# Designing a minibinder for an antiterminator Q family protein

The target is an antiterminator Q family protein from Enterobacterales.

Target sequence: MLAKKILLEKQNKPGRDIQHILELWGAWAANDNSQIDWQPVAAGFKRLLPHTKKSRPQCDDDYGIIIDAAVACLQKVRKPQELQLIIVHYVYGVSKRAIARHLGLTEGRIRQKMQISEAFIEAYLNISGVIL

Starting binder: DEIEAKLAILKKKLSRYAKAISEARSLLKESGGDGSEREILEILLSYYIRVFRKLQRKFSRIRREFRRELQ

The predicted pose of the binder on its target:
């Protein structure tokens, strides 16, 4: 209890950004050491994928595994579409505008859905005592 | 000791991803989902496979190092 409380107080420092954490995780998850078959990715999203992938800053394996556990909890307790949005944006690099156009929703609606998922992941990390 | 804990965590995660991959492939094979559900499953499957392979390589590397230290 006390140690967890102290960790939570440290994590409330200004400047911490869940989007930045997920950007690091997404780059880690996207790290392509082999030519994995991106071709089986749904045909509708295939044309939205970046033609050229820029090198992105990524976290190390230990942090990636920890962040991935928080992301995976979306699968257990929330709808699969929420995890889909997180993956498509942060792992595959598709803009929120392009996602919205693809799904026939407004960009604002996509931002709202993603903000809910991001808040969930952030709360999970904070309660778990993760220091990033 | 610390290495054994890392291997146990990785093994548990690998098992979860293997199950998720198997379930997603089974659902895709049934072709009962509409285009939206198939799209979700295909995206999730691609992600699960990518992370599974990353974790599998890490597990194998750590396990190999651990066995050498026991020699």
């Amino acid at each position: 209890m006390l140690a967890k409380k102290i960790l939570l107080e440290k994590q409330n420092k200004p400047g911490r950004d869940i989007q930045h954490i997920l950007e690091l995780w997404g780059a880690w998850a996207a790290n392509d050491n082999s030519q994995i078959d991106w071709q089986p990715v749904a045909a509708g999203f295939k044309r939205l994928l970046p033609h050229t992938k820029k090198s992105r800053p990524q976290c190390d394996d230990d942090y990636g595994i920890i962040i991935d556990a928080a992301v995976a909890c979306l699968q257990k307790v929330r709808k699969p579409q929420e995890l889909q949005l997180i993956i498509v944006h942060y792992v595959y690099g598709v803009s929120k505008r392009a996602i919205a156009r693809h799904l026939g929703l407004t960009e604002g609606r996509i931002r709202q859905k993603m903000q809910i998922s991001e808040a969930f992941i952030e709360a999970y990390l904070n309660i778990s005592g993760v220091i990033l | 000791d610390e290495i054994e804990a890392k291997l146990a965590i990785l093994k548990k995660k690998l098992s979860r991803y293997a199950k998720a991959i198997s379930e997603a492939r089974s659902l895709l094979k049934e072709s009962g989902g509409d285009g939206s559900e198939r799209e979700i499953l295909e995206i999730l499957l691609s992600y699960y496979i990518r992370v599974f392979r990353k974790l599998q390589r890490k597990f194998s590397r750590i396990r190999r190092e651990f066995r050498r230290e026991l020699q």

Every structure and binding outcome here is a computed prediction, and none has been measured.

## The contact face of binder helix 2

Round 1. The starting binder is our working design. Its S46 hydrogen-bonds to target Y92, and its L55 packs against target I65. Would S46A/L55T be preferred for engaging the target?

Result: No, the working design is predicted to bind better. The variant has no reliably modelled placement. Losing a hydroxyl or shortening a hydrophobic side chain could each be responsible.

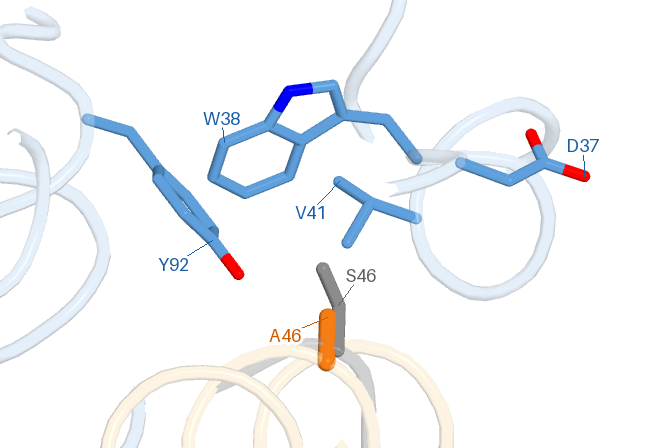
S46A near target W38, V41 and Y92, with the old side chain gray, the new one orange and target residues blue. Here and below, any dashes link polar atoms that lie close in one sampled model; the text goes by what most predictions agree on, which may be fewer bonds.

Round 2. Binder I40 rests against target P80, Q81 and Q84. Can we order I40F without worrying about losing binding?

Result: Yes, predicted binding holds steady. The ring reaches target F45, Q84, L85, V88 and L103, while binder I43 loses target Q84. Gains and losses may cancel, and we keep isoleucine.

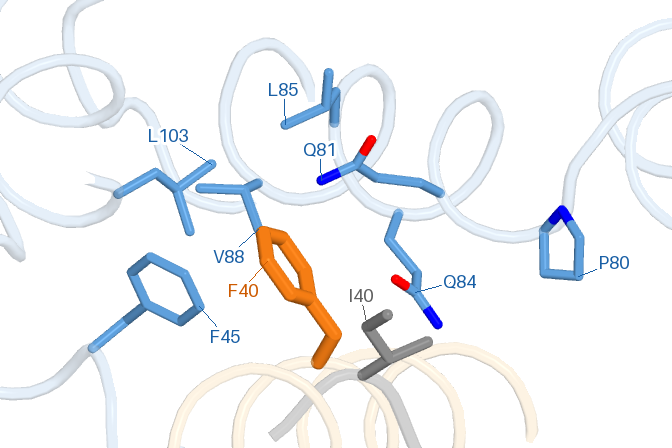
I40F among target F45, P80, Q84 and L103.

Round 3. Binder E39 lies against target A42, F45 and H102, hydrogen-bonding to the histidine, and binder L44 touches target L83. Consider E39F/L44W: does it raise, lower or preserve binding?

Result: It lowers predicted binding. F39 meets target F45, L48 and H102 without the hydrogen bond, and W44 shifts to target Q75 and P80. The rings apparently fail to compensate for what is lost, though either substitution could be the cause.

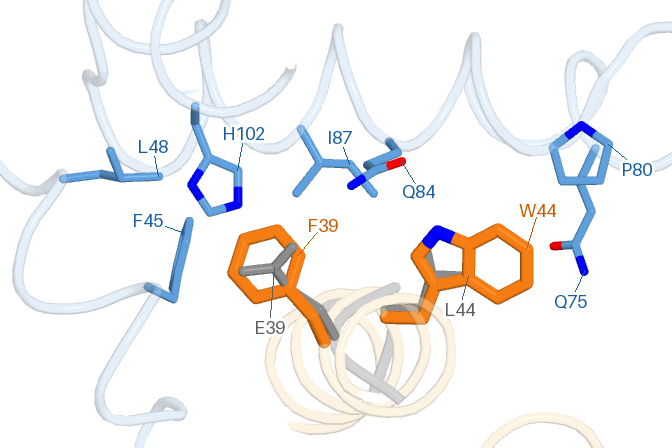
E39F/L44W with target F45, Q75, P80 and H102.

## Helix 1 and the region around target D68

Round 4. Binder L10, in helix 1, only grazes target I65. Is L10S harmful or helpful?

Result: Neither, the prediction suggests. Serine makes no lasting target contact, and leucine probably contributed little. The working design stays.

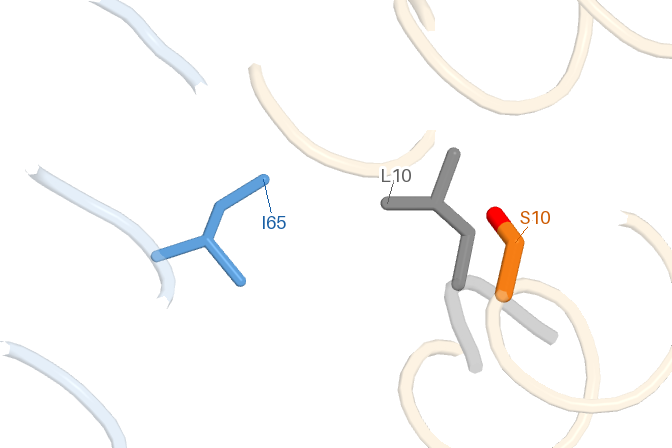
L10S beside target I65.

Round 5. In binder helix 2, Y47 packs against target W25 and I87 and hydrogen-bonds to target D68. Does Y47L compromise binding?

Result: Yes, predicted binding falls sharply, and no dependable pose emerges. Leucine is hydrophobic but has neither ring nor hydroxyl, so it probably cannot serve both the nonpolar patch and the aspartate.

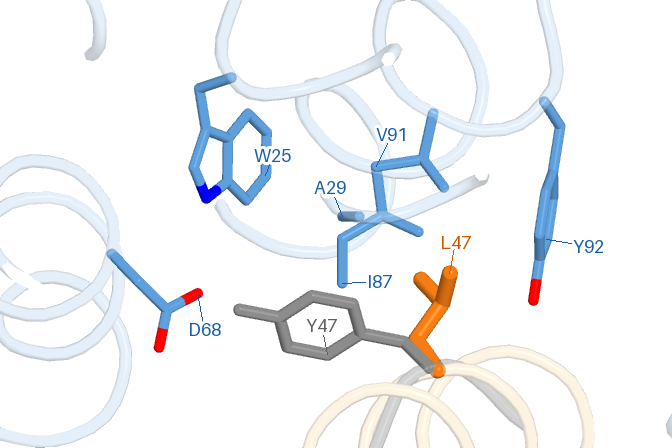
Y47L, overlaid on the earlier pose, near target W25, D68 and I87.

Round 6. Take the same tyrosine, bridging target W25, I87 and D68. Would Y47M be preferred over the working design?

Result: No, the working design is predicted to bind far better, and the variant's placement is uncertain. Methionine's length and flexibility seem unable to replace a flat ring with a polar tip.

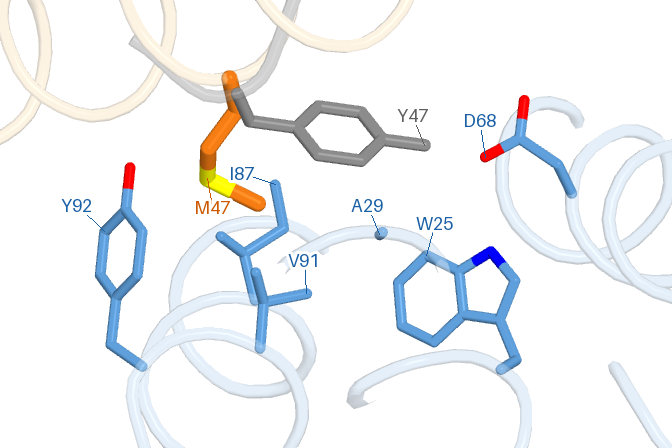
Y47M, overlaid on the earlier pose, near target W25, D68 and I87.

Round 7. Binder K6, early in helix 1, brushes target D62. Can we order K6H without risking binding?

Result: Yes, computed binding is about level. Histidine has no persistent target contact, and binder R61 loses its salt bridge to target D61 at no evident cost. Both interactions look peripheral. We retain lysine.

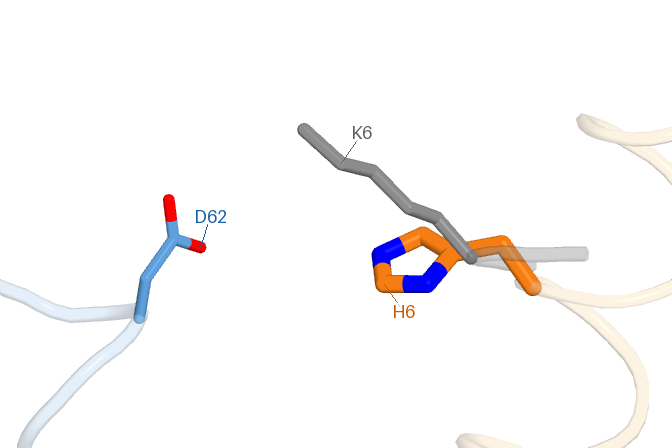
K6H beside target D62.

Round 8. Binder Y17, in helix 1, also hydrogen-bonds to target D68. Consider Y17W: is binding raised, lowered or preserved?

Result: It is predicted to be lowered. Tryptophan packs against target D68 and A72, and binder V51 gains contact with that aspartate, but the hydrogen bond from position 17 disappears. A carboxylate probably benefits more from a well-placed donor than from extra nonpolar cover. We keep Y17.

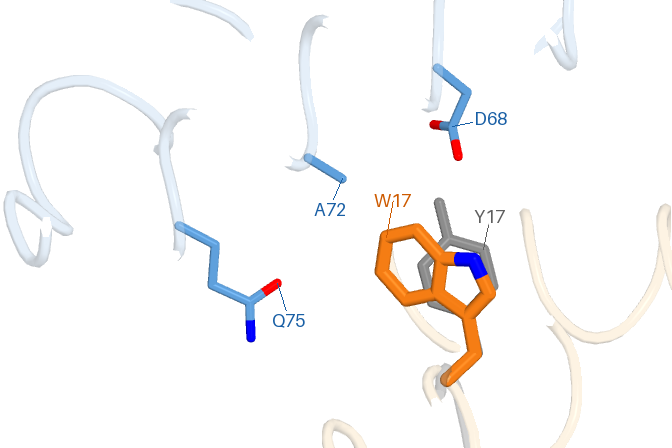
Y17W near target D68, A72 and Q75.

## Along helix 2, from target F45 to W28

Round 9. Binder S46 makes a hydrogen bond with target Y92. Is S46E harmful or helpful?

Result: Neither, as modelled. Glutamate gives up the bond and only skims target W38, Q39, P40, V41 and Y92. That bond therefore seems dispensable, at least with a polar replacement. Serine stays.

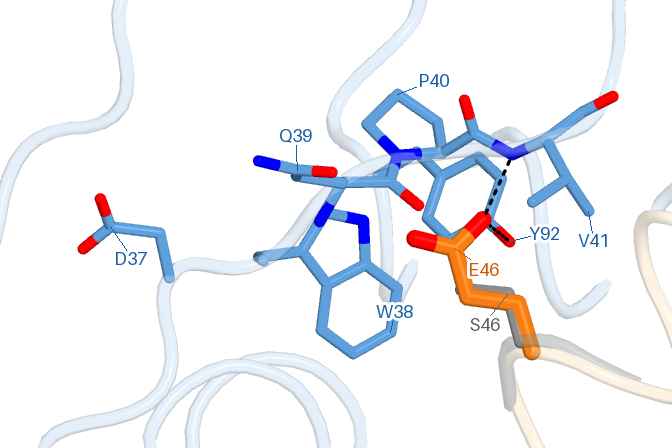
S46E near target W38, V41 and Y92.

Round 10. Binder I43 nestles among target F45, Q84, I87 and V88. Binder K54 lies along target W28 and A29, hydrogen-bonding to the W28 backbone. Does I43Y/K54V compromise binding?

Result: Yes, severely in the prediction, which finds no convincing pose. Tyrosine may overfill the hydrophobic pocket, and valine's side chain cannot donate lysine's hydrogen bond. We cannot separate the two effects.

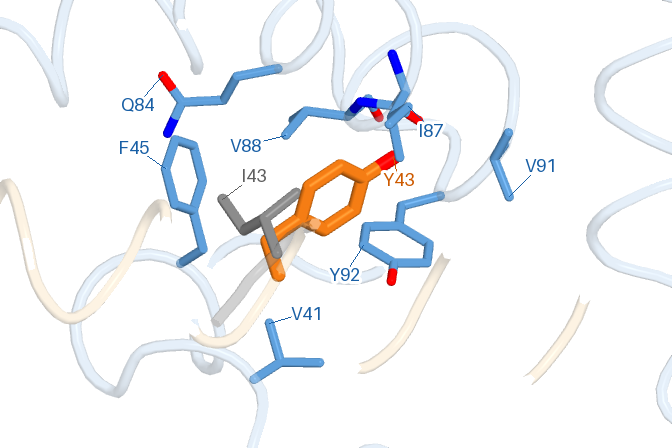
I43Y, overlaid on the earlier pose, among target F45, I87, V88 and Y92.

Round 11. Binder Y47 contacts target W25, D68 and I87. Binder R50 packs against target A29, A30 and W38 and hydrogen-bonds to the A30 backbone. Would Y47E/R50E be preferred?

Result: No, the working design is predicted to bind much better. The variant cannot be placed with confidence. Two hydrogen-bond donors become acids facing an acidic region, so repulsion may compound lost packing, with each substitution's share unknown.

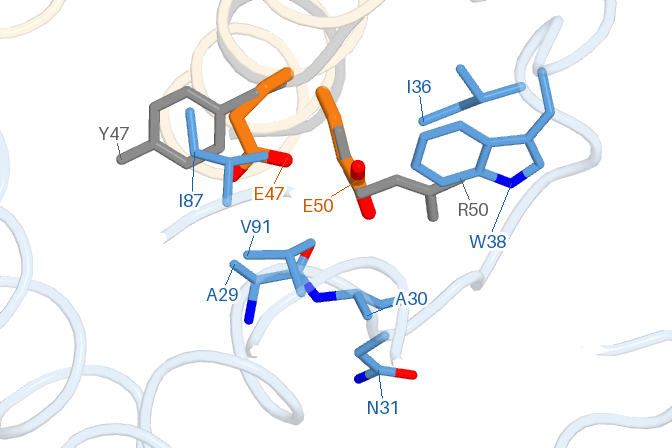
Y47E/R50E, overlaid on the earlier pose, near target A30, W38 and I87.

Round 12. Binder L14 has no regular target contact, while Y47 meets target W25, D68 and I87. Can we order L14I/Y47Q without fear of losing binding?

Result: No, predicted binding drops steeply, with no trustworthy pose. Glutamine can donate hydrogen bonds but lacks the ring's reach and surface. Rounds 5 and 6 make it the likelier cause, although L14I is untested alone.

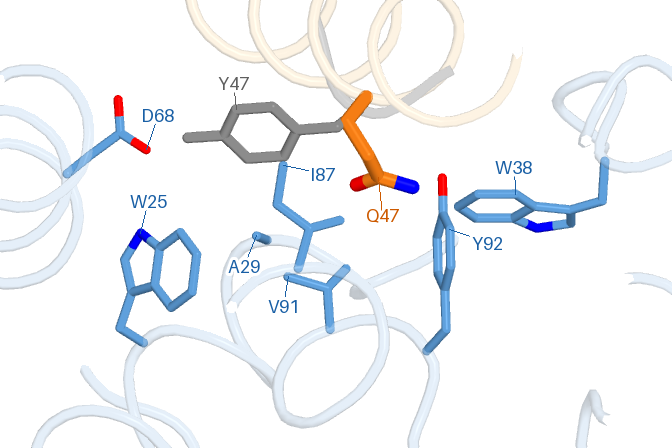
Y47Q, overlaid on the earlier pose, near target W25, D68 and I87.

## Around target Q75, W28, Y92 and D61

Round 13. Binder A20, in helix 1, makes no steady contact with the target. Consider A20R: does it raise, lower or preserve binding?

Result: It raises predicted binding. Arginine hydrogen-bonds to target Q75, so its length likely brings a donor to a partner beyond alanine's reach. A20R joins the working design.

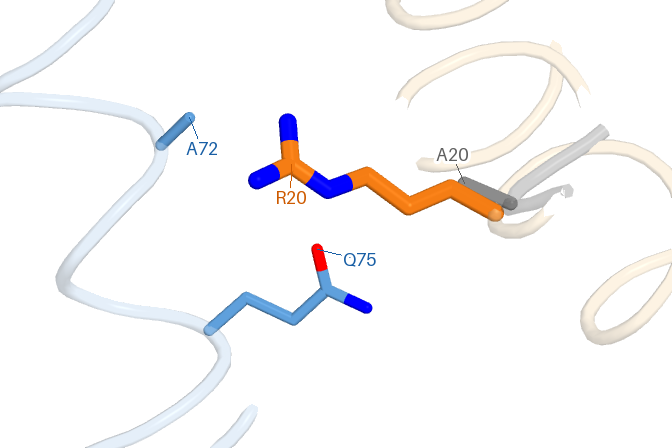
A20R near target A72 and Q75.

Round 14. Binder V51, in helix 2, is just in reach of target D68. Is V51I harmful or helpful?

Result: Helpful, according to the prediction. Isoleucine packs against target W28, A29 and D68. One added carbon plausibly fills a gap while keeping valine's branched, nonpolar character. We carry V51I forward alongside A20R.

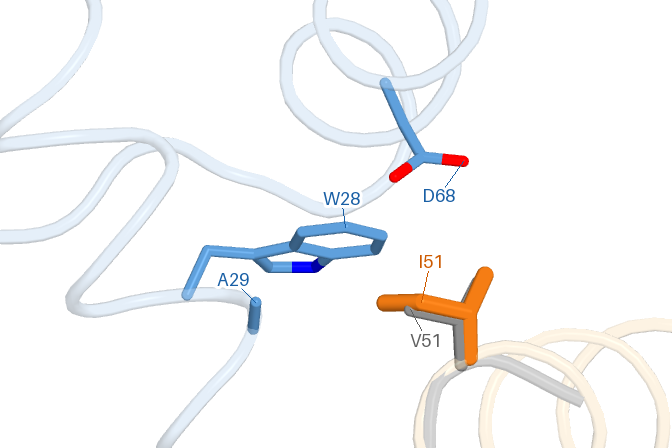
V51I against target W28, A29 and D68.

Round 15. Back to binder S46 and its hydrogen bond with target Y92. Does S46D compromise binding?

Result: No, it is predicted to match the working design. Aspartate keeps the bond, while binder R50 stops packing against target A30. Together with S46E, this suggests the site tolerates an acid without rewarding it. We leave serine in place.

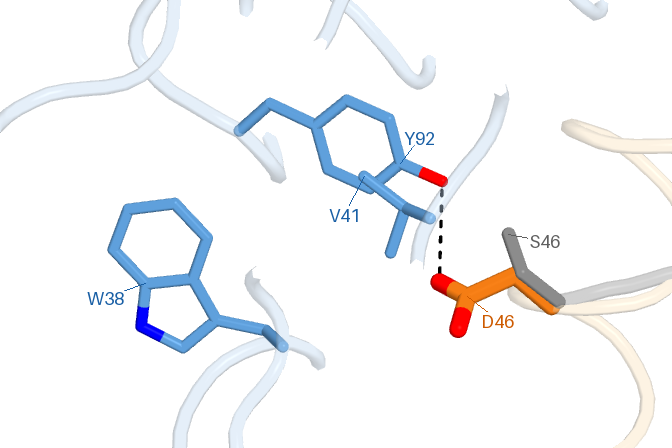
S46D near target W38, V41 and Y92.

Round 16. Binder I51 contacts target W28, A29 and D68. Binder K58 packs against target D61 and I65 and forms a salt bridge with target D62. Would I51V/K58E be preferred?

Result: No, the working design is predicted to bind far better. Valine keeps only target D68, glutamate sits close to the like-charged target D61, and binder E39 loses target G44. Undoing round 14 probably explains part of the drop, and charge repulsion plausibly deepens it.

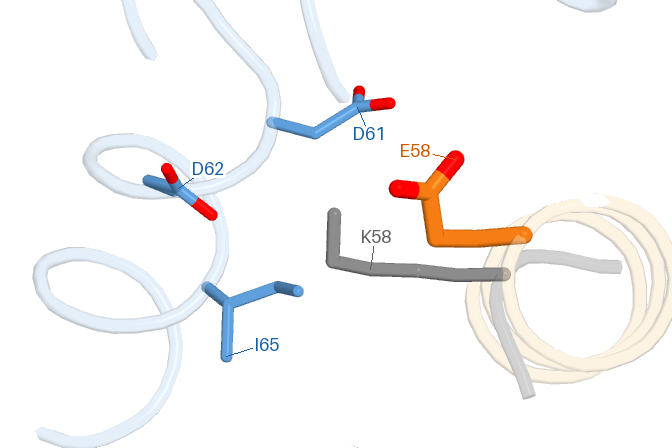
K58E near target D61, D62 and I65.

## The first turns of helix 2

Round 17. Binder I40 touches target P80, Q81 and Q84, whereas binder L45 has no lasting target contact. Can we order I40M/L45H without worrying about binding?

Result: No, binding is expected to drop. M40 meets target Q84 and L103, and H45 stays out of contact. Nearby, binder E39 trades packing on target G44 and H102 for A42. That alanine loses contact with binder I43 but gains a backbone hydrogen bond from binder E42. Since I40F also left target P80 and Q81 without penalty, the contacts offer no clear explanation.

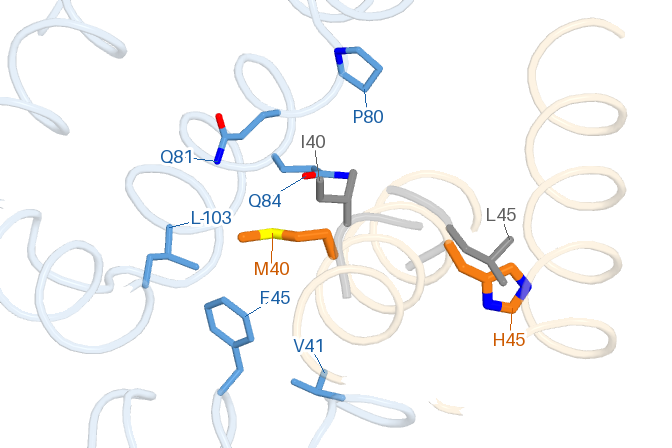
I40M/L45H with target P80, Q81, Q84 and L103.

Round 18. Binder D1, at the chain's start, has no steady target contact. Binder I43 now touches target A42, F45, Q84, I87, V88 and Y92. Consider D1S/I43V: is binding raised, lowered or preserved?

Result: It is raised in the prediction, and both substitutions enter the working design. S1 remains out of contact, while V43 keeps target F45, Q84, I87 and V88. Valine may seat more comfortably, or removing an acid may matter, but the contacts alone do not explain the gain.

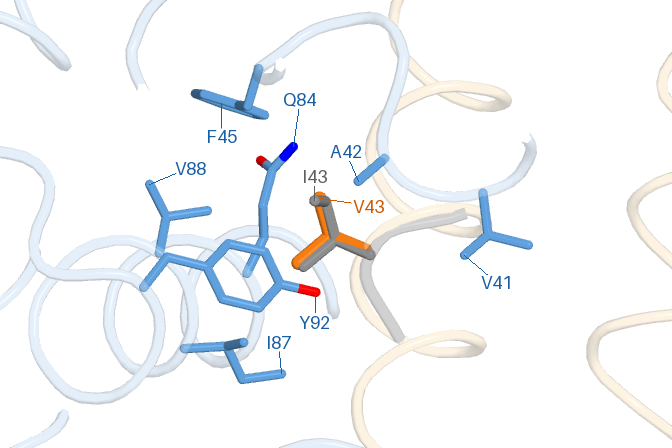
I43V among target F45, Q84, I87 and V88.

Round 19. Binder E42 leans on target V41. Binder Y47 packs against target W25, L83 and I87 and hydrogen-bonds to target D68. Is E42I/Y47D harmful or helpful?

Result: Very harmful, by prediction, leaving no reliable pose. Aspartate removes the ring and could repel target D68. That fits the other replacements of Y47, though E42I may contribute. The working design stands.

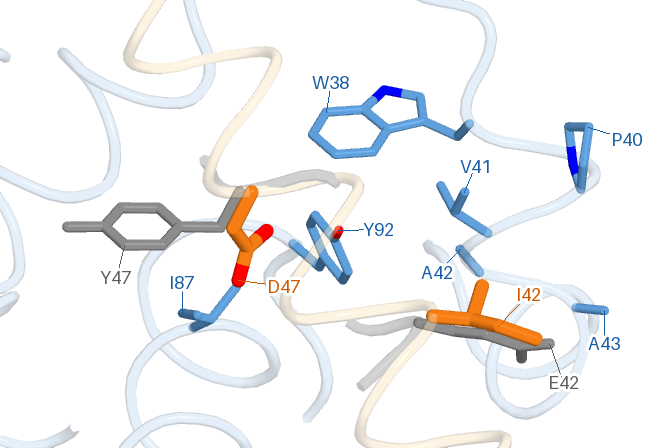
E42I/Y47D, overlaid on the earlier pose, near target V41, I87 and Y92.

## What this target wants from a binder

The best design carries D1S/A20R/I43V/V51I. It has a confidently modelled interface and is predicted to bind far better than the starting binder.

Final binder: SEIEAKLAILKKKLSRYAKRISEARSLLKESGGDGSEREILEVLLSYYIRIFRKLQRKFSRIRREFRRELQ

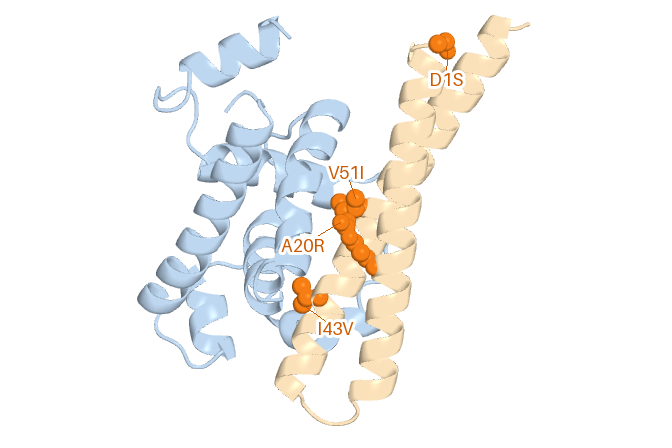
The final complex, with the target pale blue, the binder pale orange and side chains that differ from the start as orange spheres.

The predictions favor an interface carried by binder helix 2 and centred on Y47, whose ring meets target W25, L83 and I87 while its hydroxyl bonds to target D68. Every variant lacking it fares far worse. Around it, they favor modest branched side chains: isoleucine at binder position 51 against target W28 and A29, and valine at 43 against target F45, I87 and V88, though valine's benefit is not isolated.

They also favor donors and positive charge. Binder Y17 bonds to target D68, R50 and K54 reach the target backbone between W28 and N31, and K58 pairs with target D61 and D62. Arginine at binder position 20 helps, although its bond to target Q75 is not evident in the final model. Binder positions 6, 10, 40 and 46 each tolerate some change.

The predictions argue against replacing binder Y47 or swapping Y17 for tryptophan. More tentatively, because the evidence comes from paired substitutions, they discourage acids at binder positions 50 and 58 and bulky rings at 39, 43 and 44.